# Nanobody substitutions against the EthD domain-containing protein of Pedobacter hartonius

Target, EthD domain-containing protein (possibly one domain of it): MIKFSFLIQRLPGMSFQDFVNYHKNKHAPLFTSIPEAEQYVRKYIVTHVIEAEGFPKPAYDAITEIWFESFKDFHKFFATETISKKCILMKAILLT
Starting nanobody, 118 residues: QVQLQESGGGLVQAGGSLRLSCAASGYPVSLLAMGWYRQAPGKEREFVAAILPGDYTFYADSVKGRFTISRDNAKNTVYLQMNSLKPEDTAVYYCAAAHFFFSGRLYWGQGTQVTVSS

Computed backbone of the complex, before any changes:
């Protein structure tokens, strides 16, 4: 099982609240509703980053973590026509 | 890889209307976060409107109720309908695009001039 992590910034000028509402309530359901997500995605976690007093401002607004059984399944998922037409993930991959 | 070309700018009298177009190539606009930004002389570029996958829209307070962002997926084009134009709307308008999971870079068009005379 492998994990891919995506670091996300909102569009400049978009409020953080509008971004969180969209990301949580519109984008996440859209992403998880595609047939390939049921087939290949094993776990899906979205974390929204908040400012904390005494710490530097966050460089990113969210992290999305997606688990696959294998790197082969990751490739199959992102190569599908449904992903290329309905939902796009950034190529930035962070493995921990 | 995403290429953007704005059109539809021009001179218009206050109270008038214009429709800006942003033709995209290299990627479907339905899968991008698309936005309009504007820059007046001597000012910083500012957010105007955005349309996100699923047709969710967001507007700057200064344009709410007057401007409408939309897209035509068949033409791979995003529009900004600008109604009730004011002299303070005078600016170069830029189309911008980002991948759905934005990480770092916006793609920009070259801009189109909008001039609103009193």
């Amino acid at each position: 099982m492998i994990k891919f992590s995506f670091l996300i910034q909102r569009l400049p000028g978009m409020s953080f609240q509008d971004f969180v509402n969209y990301h949580k309530n519109k984008h996440a359901p859209l992403f998880t509703s595609i047939p390939e997500a049921e087939q290949y995605v094993r776990k899906y976690i979205v974390t929204h980053v908040i400012e904390a007093e005494g710490f530097p401002k966050p460089a990113y607004d969210a992290i999305t973590e997606i688990w696959f059984e294998s790197f082969k399944d990751f490739h199959k998922f992102f190569a599908t026509e449904t992903i290329s037409k309905k939902c796009i993930l950034m190529k930035a991959i962070l493995l921990t | 890889q995403v290429q953007l070309q704005e059109s539809g700018g021009g001179l218009v009298q206050a109270g008038g209307s214009l429709r800006l177009s942003c033709a995209a190539s290299g990627y479907p606009v339905s899968l991008l976060a698309m936005g309009w930004y504007r820059q007046a002389p001597g000012k910083e570029r500012e957010f105007v409107a955005a349309i996100l996958p699923g047709d969710y829209t967001f507007y700057a307070d200064s344009v709410k109720g007057r401007f409408t962002i939309s897209r035509d997926n068949a033409k791979n084009t995003v529009y900004l309908q600008m109604n009730s134009l004011k002299p303070e709307d005078t600016a170069v308008y830029y189309c911008a695009a980002a991948h759905f999971f934005f990480s770092g870079r916006l793609y920009w068009g070259q801009g189109t001039q909008v001039t609103v005379s009193s």

The site considered here was a largely apolar patch of the target with a few polar and charged residues at its edges. Helices supplied Asp18, Tyr22, Lys26, His27, Leu30 and Phe31, strands supplied Phe6, Leu7, Ile8, Thr64 and Ile66, and loops supplied Gln9, Leu11, Pro12, Met14 and the stretch from Glu81 to Lys85. Nanobody residues are numbered sequentially along the chain. Nothing was tested at the bench: the poses and the effects on binding alike were computed by a structure prediction model. The starting nanobody could not be placed reliably on the target, so its contacts were unknown. Each mutant was compared with the incumbent, the best design up to that point.

1. The first mutant carried two substitutions, F58R in CDR2 and G104T in CDR3. What Phe58 and Gly104 touched beforehand could not be said. The pair was predicted to impair binding, and the starting design remained the incumbent. The mutant could not be placed reliably either, so the contacts offer no explanation, and the two substitutions cannot be told apart.

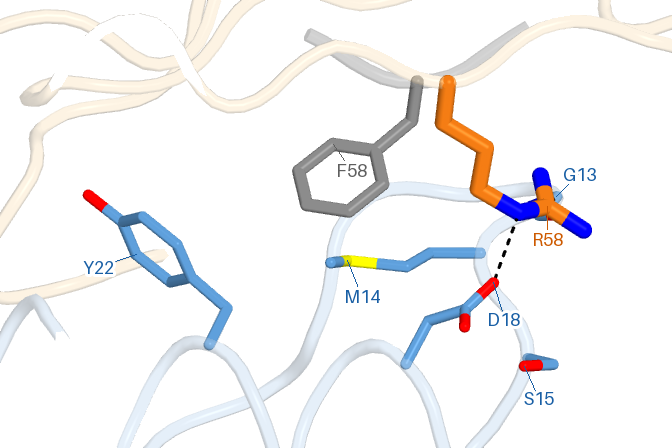
The F58R substitution, with the old side chain in gray, the new one in orange and target residues, including Met14, Asp18 and Tyr22, in blue. In every panel, a dashed line is a polar contact in that particular model; the text goes by what most predictions agree on, which may be fewer bonds.

2. The next mutant carried P53I, in CDR2. Pro53 had no dependable contacts to compare against. Predicted binding was stronger, and this mutant became the incumbent. The backbone of Ile53 now hydrogen-bonded to the target's Tyr22, while its side chain packed against His27. The likely reason is the extra apolar surface that isoleucine offers at this spot.

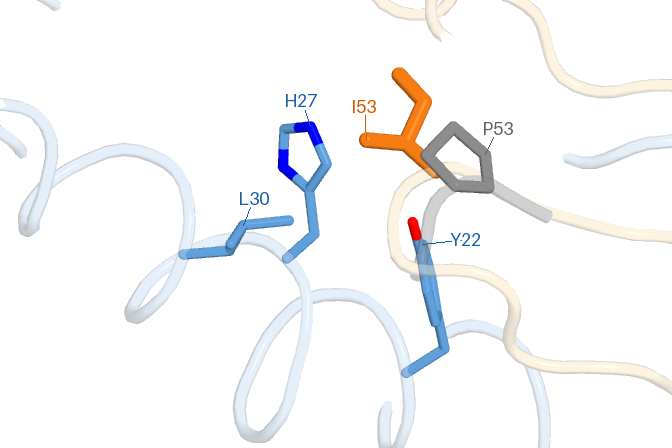
The P53I substitution beside Tyr22, His27 and Leu30 of the target.

3. This mutant combined I53Y in CDR2 with F102V in CDR3. In the incumbent, Ile53 made the backbone hydrogen bond to Tyr22 and packed on His27, and Phe102 lay against the target's Leu94. Predicted affinity was lower, and the incumbent stayed. Neither new residue could be placed with any certainty. Valine is smaller than phenylalanine and may have covered less of the target, but the pair leaves the blame undivided.

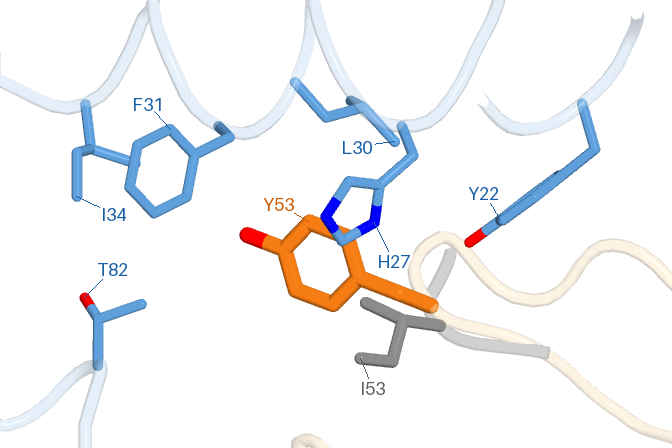
The I53Y substitution near Tyr22, His27, Leu30 and Phe31 of the target.

4. A single substitution followed in CDR3, F100R. Phe100 had packed among Ile8, Tyr22, His23 and His27 of the target. The mutant was predicted to impair binding and was set aside. No trustworthy contacts were available for Arg100. A plausible reason is that a charged side chain was a poor replacement for an aromatic ring in largely apolar and aromatic surroundings.

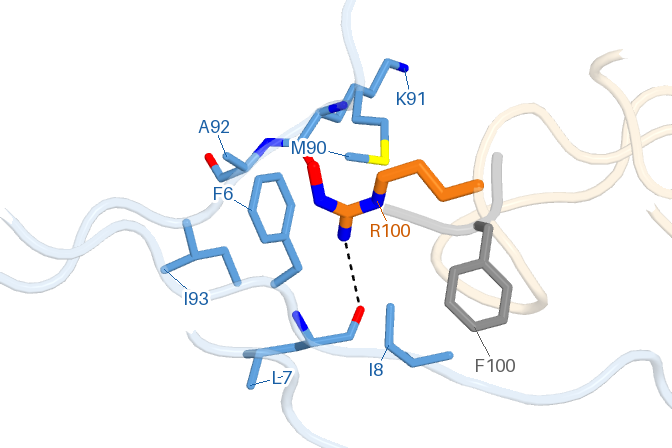
The F100R substitution, drawn with target residues that include Phe6, Leu7, Ile8 and Met90.

5. In CDR1, Y27F removed only a hydroxyl group. Tyr27 had no lasting contact with the target in the incumbent. Predicted binding was essentially unchanged, and the incumbent was kept. The pose shifted: Phe27 packed on the target's Met90, while Ser103 of the nanobody lost a side-chain hydrogen bond to the backbone of Gln9. That contact gained and contact lost may have roughly offset each other.

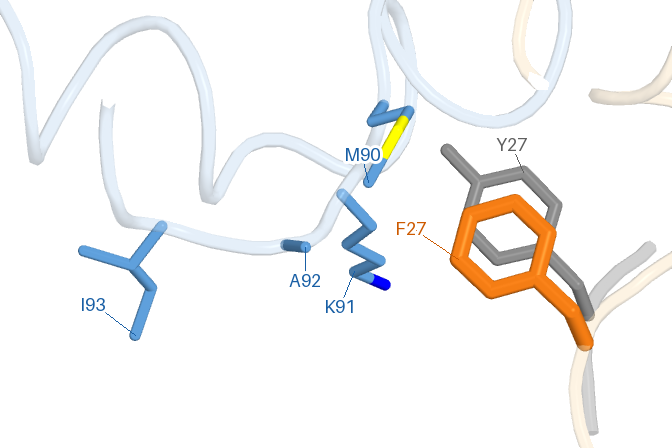
The Y27F substitution near Met90, Lys91, Ala92 and Ile93 of the target.

6. Y27F then appeared together with I53Y. As before, Tyr27 had no lasting partner, and Ile53 made its backbone hydrogen bond to Tyr22 and packed on His27. No real difference in binding was predicted, so the incumbent stayed. In a shifted pose, Phe27 only grazed the target's Ser84. Tyr53 kept the backbone bond to Tyr22 but packed on Leu30 instead of His27, perhaps one apolar contact traded for another.

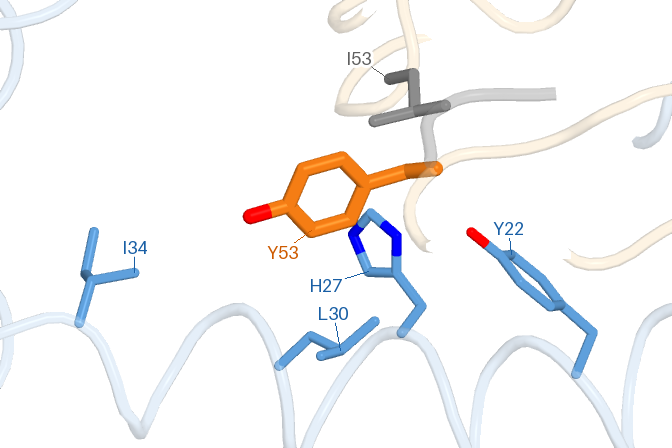
The I53Y substitution from the mutant that also carried Y27F, with Tyr22, His27, Leu30 and Ile34 of the target.

7. P28L in CDR1 was paired with Y56L in CDR2. Pro28 had no persistent contact, whereas Tyr56 packed on Tyr22 and Lys26 of the target. Predicted affinity was much lower, and the incumbent stayed. The mutant had no trustworthy pose. Loss of the aromatic ring at position 56 is a reasonable suspect, since leucine cannot replace its flat face, although P28L may have contributed.

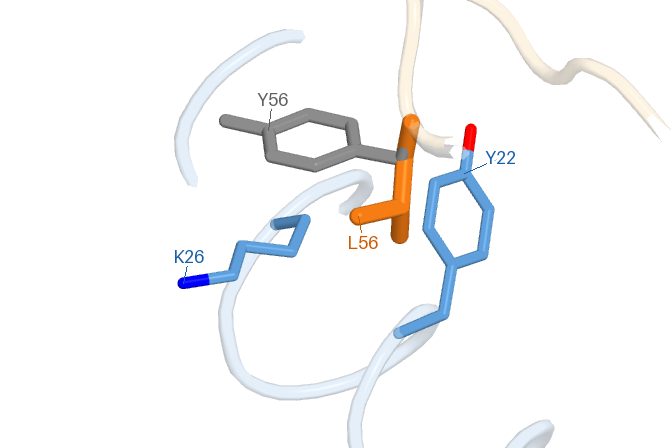
The Y56L substitution laid onto the earlier design's pose, beside Tyr22 and Lys26 of the target.

8. Three substitutions came together here: I53Y and F58T in CDR2, and H99F in CDR3. Ile53 had its contacts with Tyr22 and His27, Phe58 packed on Met14 and Asp18, and His99 had no stable partner on the target. The mutant was predicted to impair binding, and the incumbent was retained. None of the new contacts could be read with confidence. Threonine's smaller side chain may have left Met14 less covered, but the trio cannot be separated.

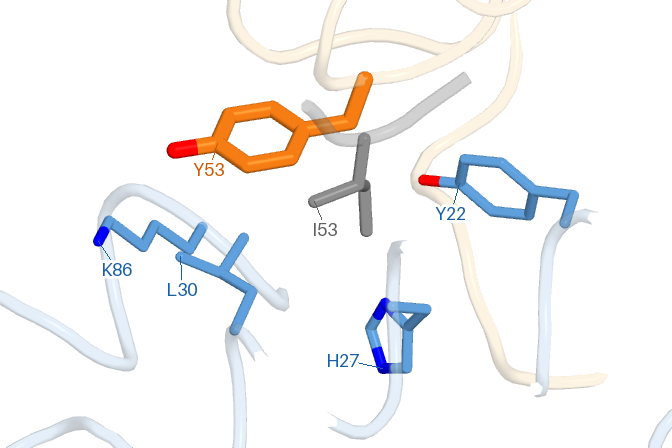
The I53Y substitution from the triple mutant, with Tyr22, His27, Leu30 and Lys86 of the target.

9. Y56L returned, this time with F100R. Tyr56 packed on Tyr22 and Lys26, and Phe100 on Ile8, Tyr22, His23 and His27. Predicted binding was far weaker, and the incumbent stayed. No reliable pose came with it. F100R alone had brought a smaller predicted loss against the same incumbent, so Leu56 probably did harm of its own, in line with losing an aromatic ring.

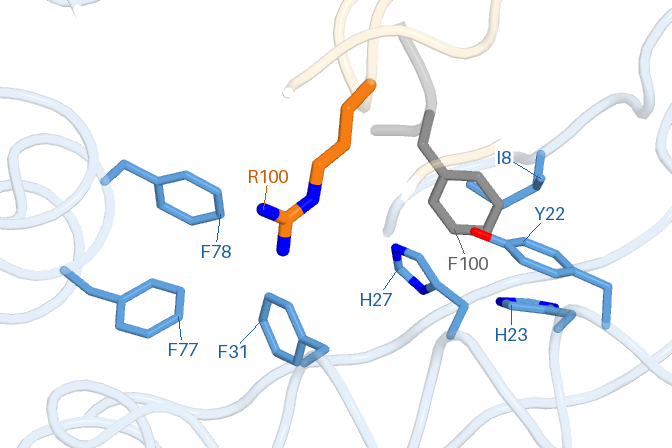
The F100R substitution laid onto the earlier design's pose, among target residues including Ile8, Tyr22, His23 and His27.

10. This mutant joined A33D in CDR1, F58T in CDR2 and F100W in CDR3. Ala33 packed on the target's Leu11, Phe58 on Met14 and Asp18, and Phe100 on Ile8, Tyr22, His23 and His27. Predicted affinity was lower, and the incumbent was kept. The new side chains could not be positioned dependably. Tryptophan is aromatic but bulkier than phenylalanine, so crowding at position 100 is possible; the other two substitutions are equally open to suspicion.

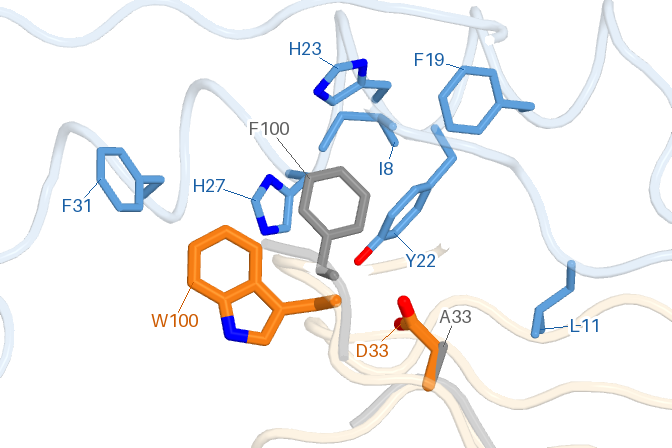
The F100W and A33D substitutions laid onto the earlier design's pose, with target residues including Leu11, Tyr22, His23 and His27.

11. Two CDR2 substitutions were made together, I53Y and Y56F. Ile53 still had its backbone hydrogen bond to Tyr22 and its packing on His27, and Tyr56 sat against Tyr22 and Lys26. The mutant was predicted to improve binding and became the incumbent. Tyr53 kept both earlier contacts and added Leu30, while Phe56 held on to Tyr22 and Lys26. The pose shifted, bringing the nanobody's Tyr27 onto Ser84 and Phe102 onto Ile88. The broader aromatic surface at 53 may have helped, but the gain belongs to the pair.

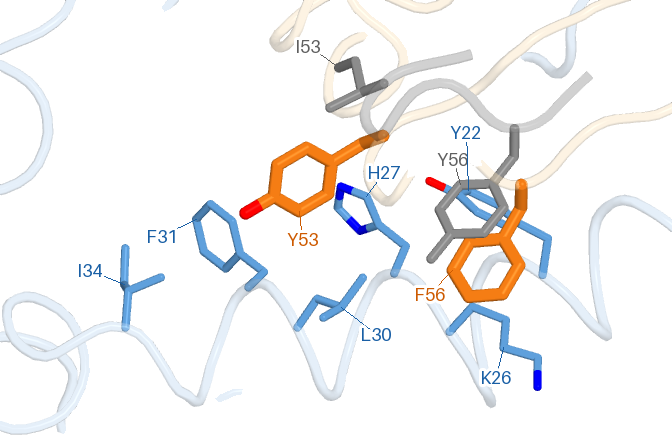
The I53Y and Y56F substitutions with Tyr22, Lys26, His27 and Leu30 of the target.

12. L52M, also in CDR2, was made alone. Leu52 packed on Met14 and Tyr22 of the target. Predicted binding was weaker, and the incumbent stayed. Met52 had no dependable placement. Both side chains are apolar and similar in size, so simple chemistry does not account for the result.

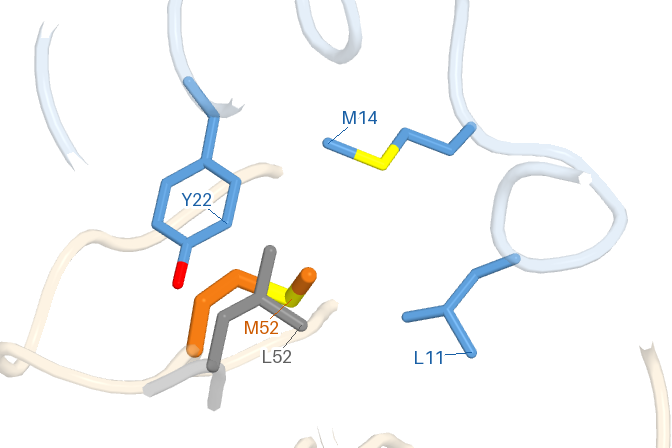
The L52M substitution beside Leu11, Met14 and Tyr22 of the target.

13. Three CDR3 substitutions came next: A98G, F100H and R105A. Ala98 made only marginal contact with Leu11, Phe100 packed on Phe19, His23 and His27, and Arg105 just reached Lys91. The mutant was predicted to impair binding and was dropped. His100 kept only His27, Gly98 and Ala105 had no lasting contacts, and the nanobody's Tyr27 lost its packing on Ser84. The smaller, more polar histidine ring probably suited this apolar contact less well, though its share of the loss is unknown.

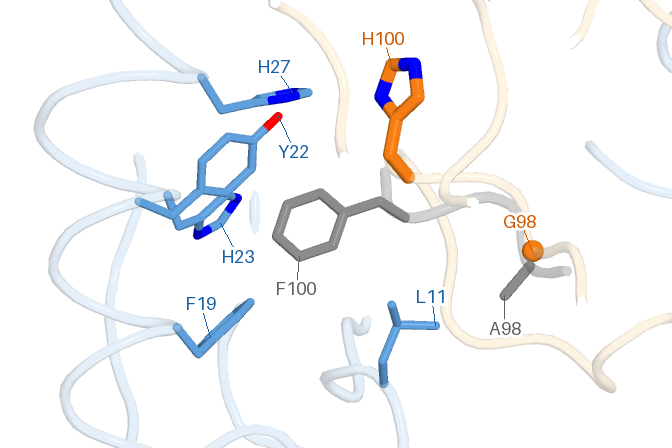
The F100H and A98G substitutions with Leu11, Phe19, Tyr22, His23 and His27 of the target.

14. F56Q in CDR2 was combined with F101I and F102I in CDR3. Phe56 packed on Tyr22 and Lys26; Phe101 on Phe6, His27, Phe31, Thr64 and Ile66; and Phe102 on Phe6, Phe78 and Ile88. Predicted affinity fell steeply, and the incumbent stayed. No reliable pose was available. Three aromatic rings were removed at once, which could well explain the size of the drop, but not which ring mattered most.

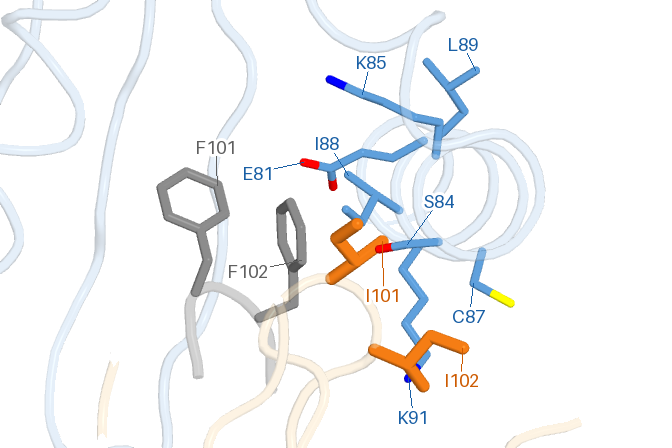
The F101I and F102I substitutions laid onto the earlier design's pose, with target residues including Ser84, Lys85, Ile88 and Leu89.

15. This mutant brought together A33D in CDR1, L52M in CDR2 and A98K in CDR3. Ala33 packed on Leu11, Leu52 on Met14 and Tyr22, and Ala98 had only a marginal contact with Leu11. Binding was predicted to improve greatly, and the mutant became the incumbent. Asp33 still packed on Leu11, Met52 added Leu11 to its earlier partners, and Lys98 packed there too, its side chain hydrogen-bonding to the backbone of Gln9. Elsewhere, side chains of the nanobody's Tyr27 and His99 gained hydrogen bonds to the backbones of Lys85 and Ile83, and Tyr27 packed on Lys85, while Phe101 lost its contact with His27. Lysine's longer, polar-tipped side chain may have helped, but the gain belongs to the trio; L52M alone had been unfavorable.

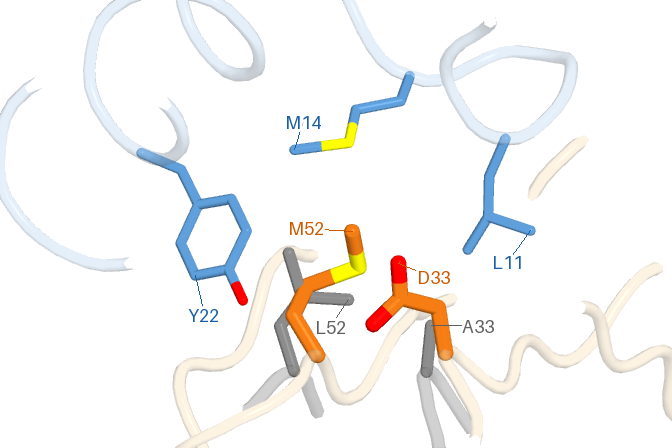
The L52M and A33D substitutions around Leu11, Met14 and Tyr22 of the target.

16. F102V was now made on its own. Phe102 packed on Phe6, Phe78, Ser84, Ile88 and Ala92 of the target. Predicted binding was weaker, and the incumbent stayed. Val102 kept only Phe6. Ser103 gained a backbone-to-backbone hydrogen bond with Leu7, but Tyr27 lost its contacts with Lys85 and His99 its hydrogen bond to Ile83. The likely reason is that valine was too small to fill the space taken by the phenyl ring.

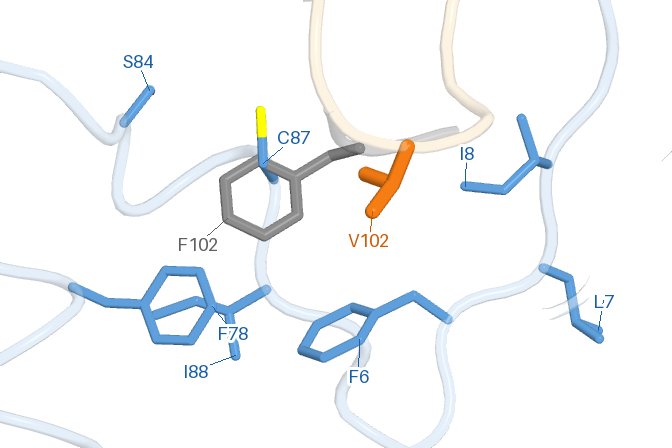
The F102V substitution among target residues including Phe6, Phe78, Ser84 and Ile88.

17. H99F was also made alone. The side chain of His99 hydrogen-bonded to the backbone of Ile83 and packed on Ile88. Predicted affinity was lower, and the incumbent was kept. Phe99 merely grazed Ile88. Ser103 gained a backbone-to-backbone hydrogen bond with Leu7 and packing on Ile8 and Gln9, yet Tyr27 lost its contacts with Lys85 and Lys98 its hydrogen bond to Gln9. A phenylalanine side chain cannot hydrogen-bond as histidine's did, which probably contributed.

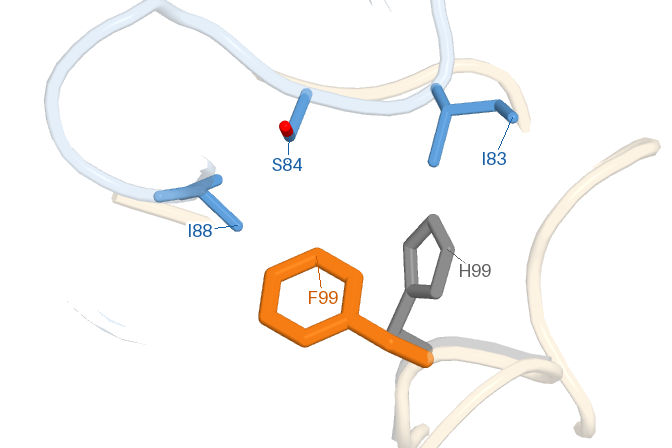
The H99F substitution beside Ile83, Ser84 and Ile88 of the target.

The best design overall was therefore the mutant that introduced A33D, L52M and A98K. Relative to the start it carried A33D, L52M, P53Y, Y56F and A98K, and its predicted binding was far stronger. The model was moderately confident of its interface.

Final nanobody: QVQLQESGGGLVQAGGSLRLSCAASGYPVSLLDMGWYRQAPGKEREFVAAIMYGDFTFYADSVKGRFTISRDNAKNTVYLQMNSLKPEDTAVYYCAAKHFFFSGRLYWGQGTQVTVSS

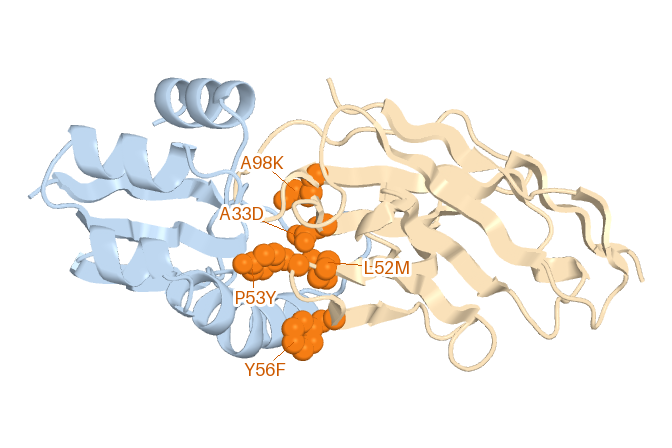
The whole final complex, with the target in pale blue, the nanobody in pale orange and the side chains that differ from the start as orange spheres.

What this target wants, according to the predictions, is an aromatic, mostly apolar surface with a few well-placed polar groups. In CDR3, they favor phenylalanine at 100, 101 and 102. Arginine at 100 and valine at 102 were each unfavorable alone; tryptophan and histidine at 100, and isoleucine at 101 and 102, failed only in company, so their separate costs are less certain.

In CDR2, position 56 favors an aromatic ring against Tyr22 and Lys26. Tyrosine and phenylalanine both served, while mutants with leucine or glutamine were much worse. Tyrosine at 53 reaches His27, Leu30 and Phe31 in the final design, but its benefit depended on its companions. Phenylalanine at 58 covers Met14, Asp18 and Tyr22; arginine and threonine there appeared only in unfavorable combinations.

Polar groups are favored where they meet the target's backbone. His99 does so at Ile83, and replacing it with phenylalanine was unfavorable. Lys98 does so at Gln9 and also covers Leu11, though its value was never separated from that of Asp33 and Met52. Methionine at 52 is favored only in that setting. Tyr27 is worth keeping: its loss of a hydroxyl made no difference earlier, but in the final design its side chain hydrogen-bonds to the backbone of Lys85.

The main things to avoid are a charge at position 100, a small side chain at 102 and the loss of the ring at 56.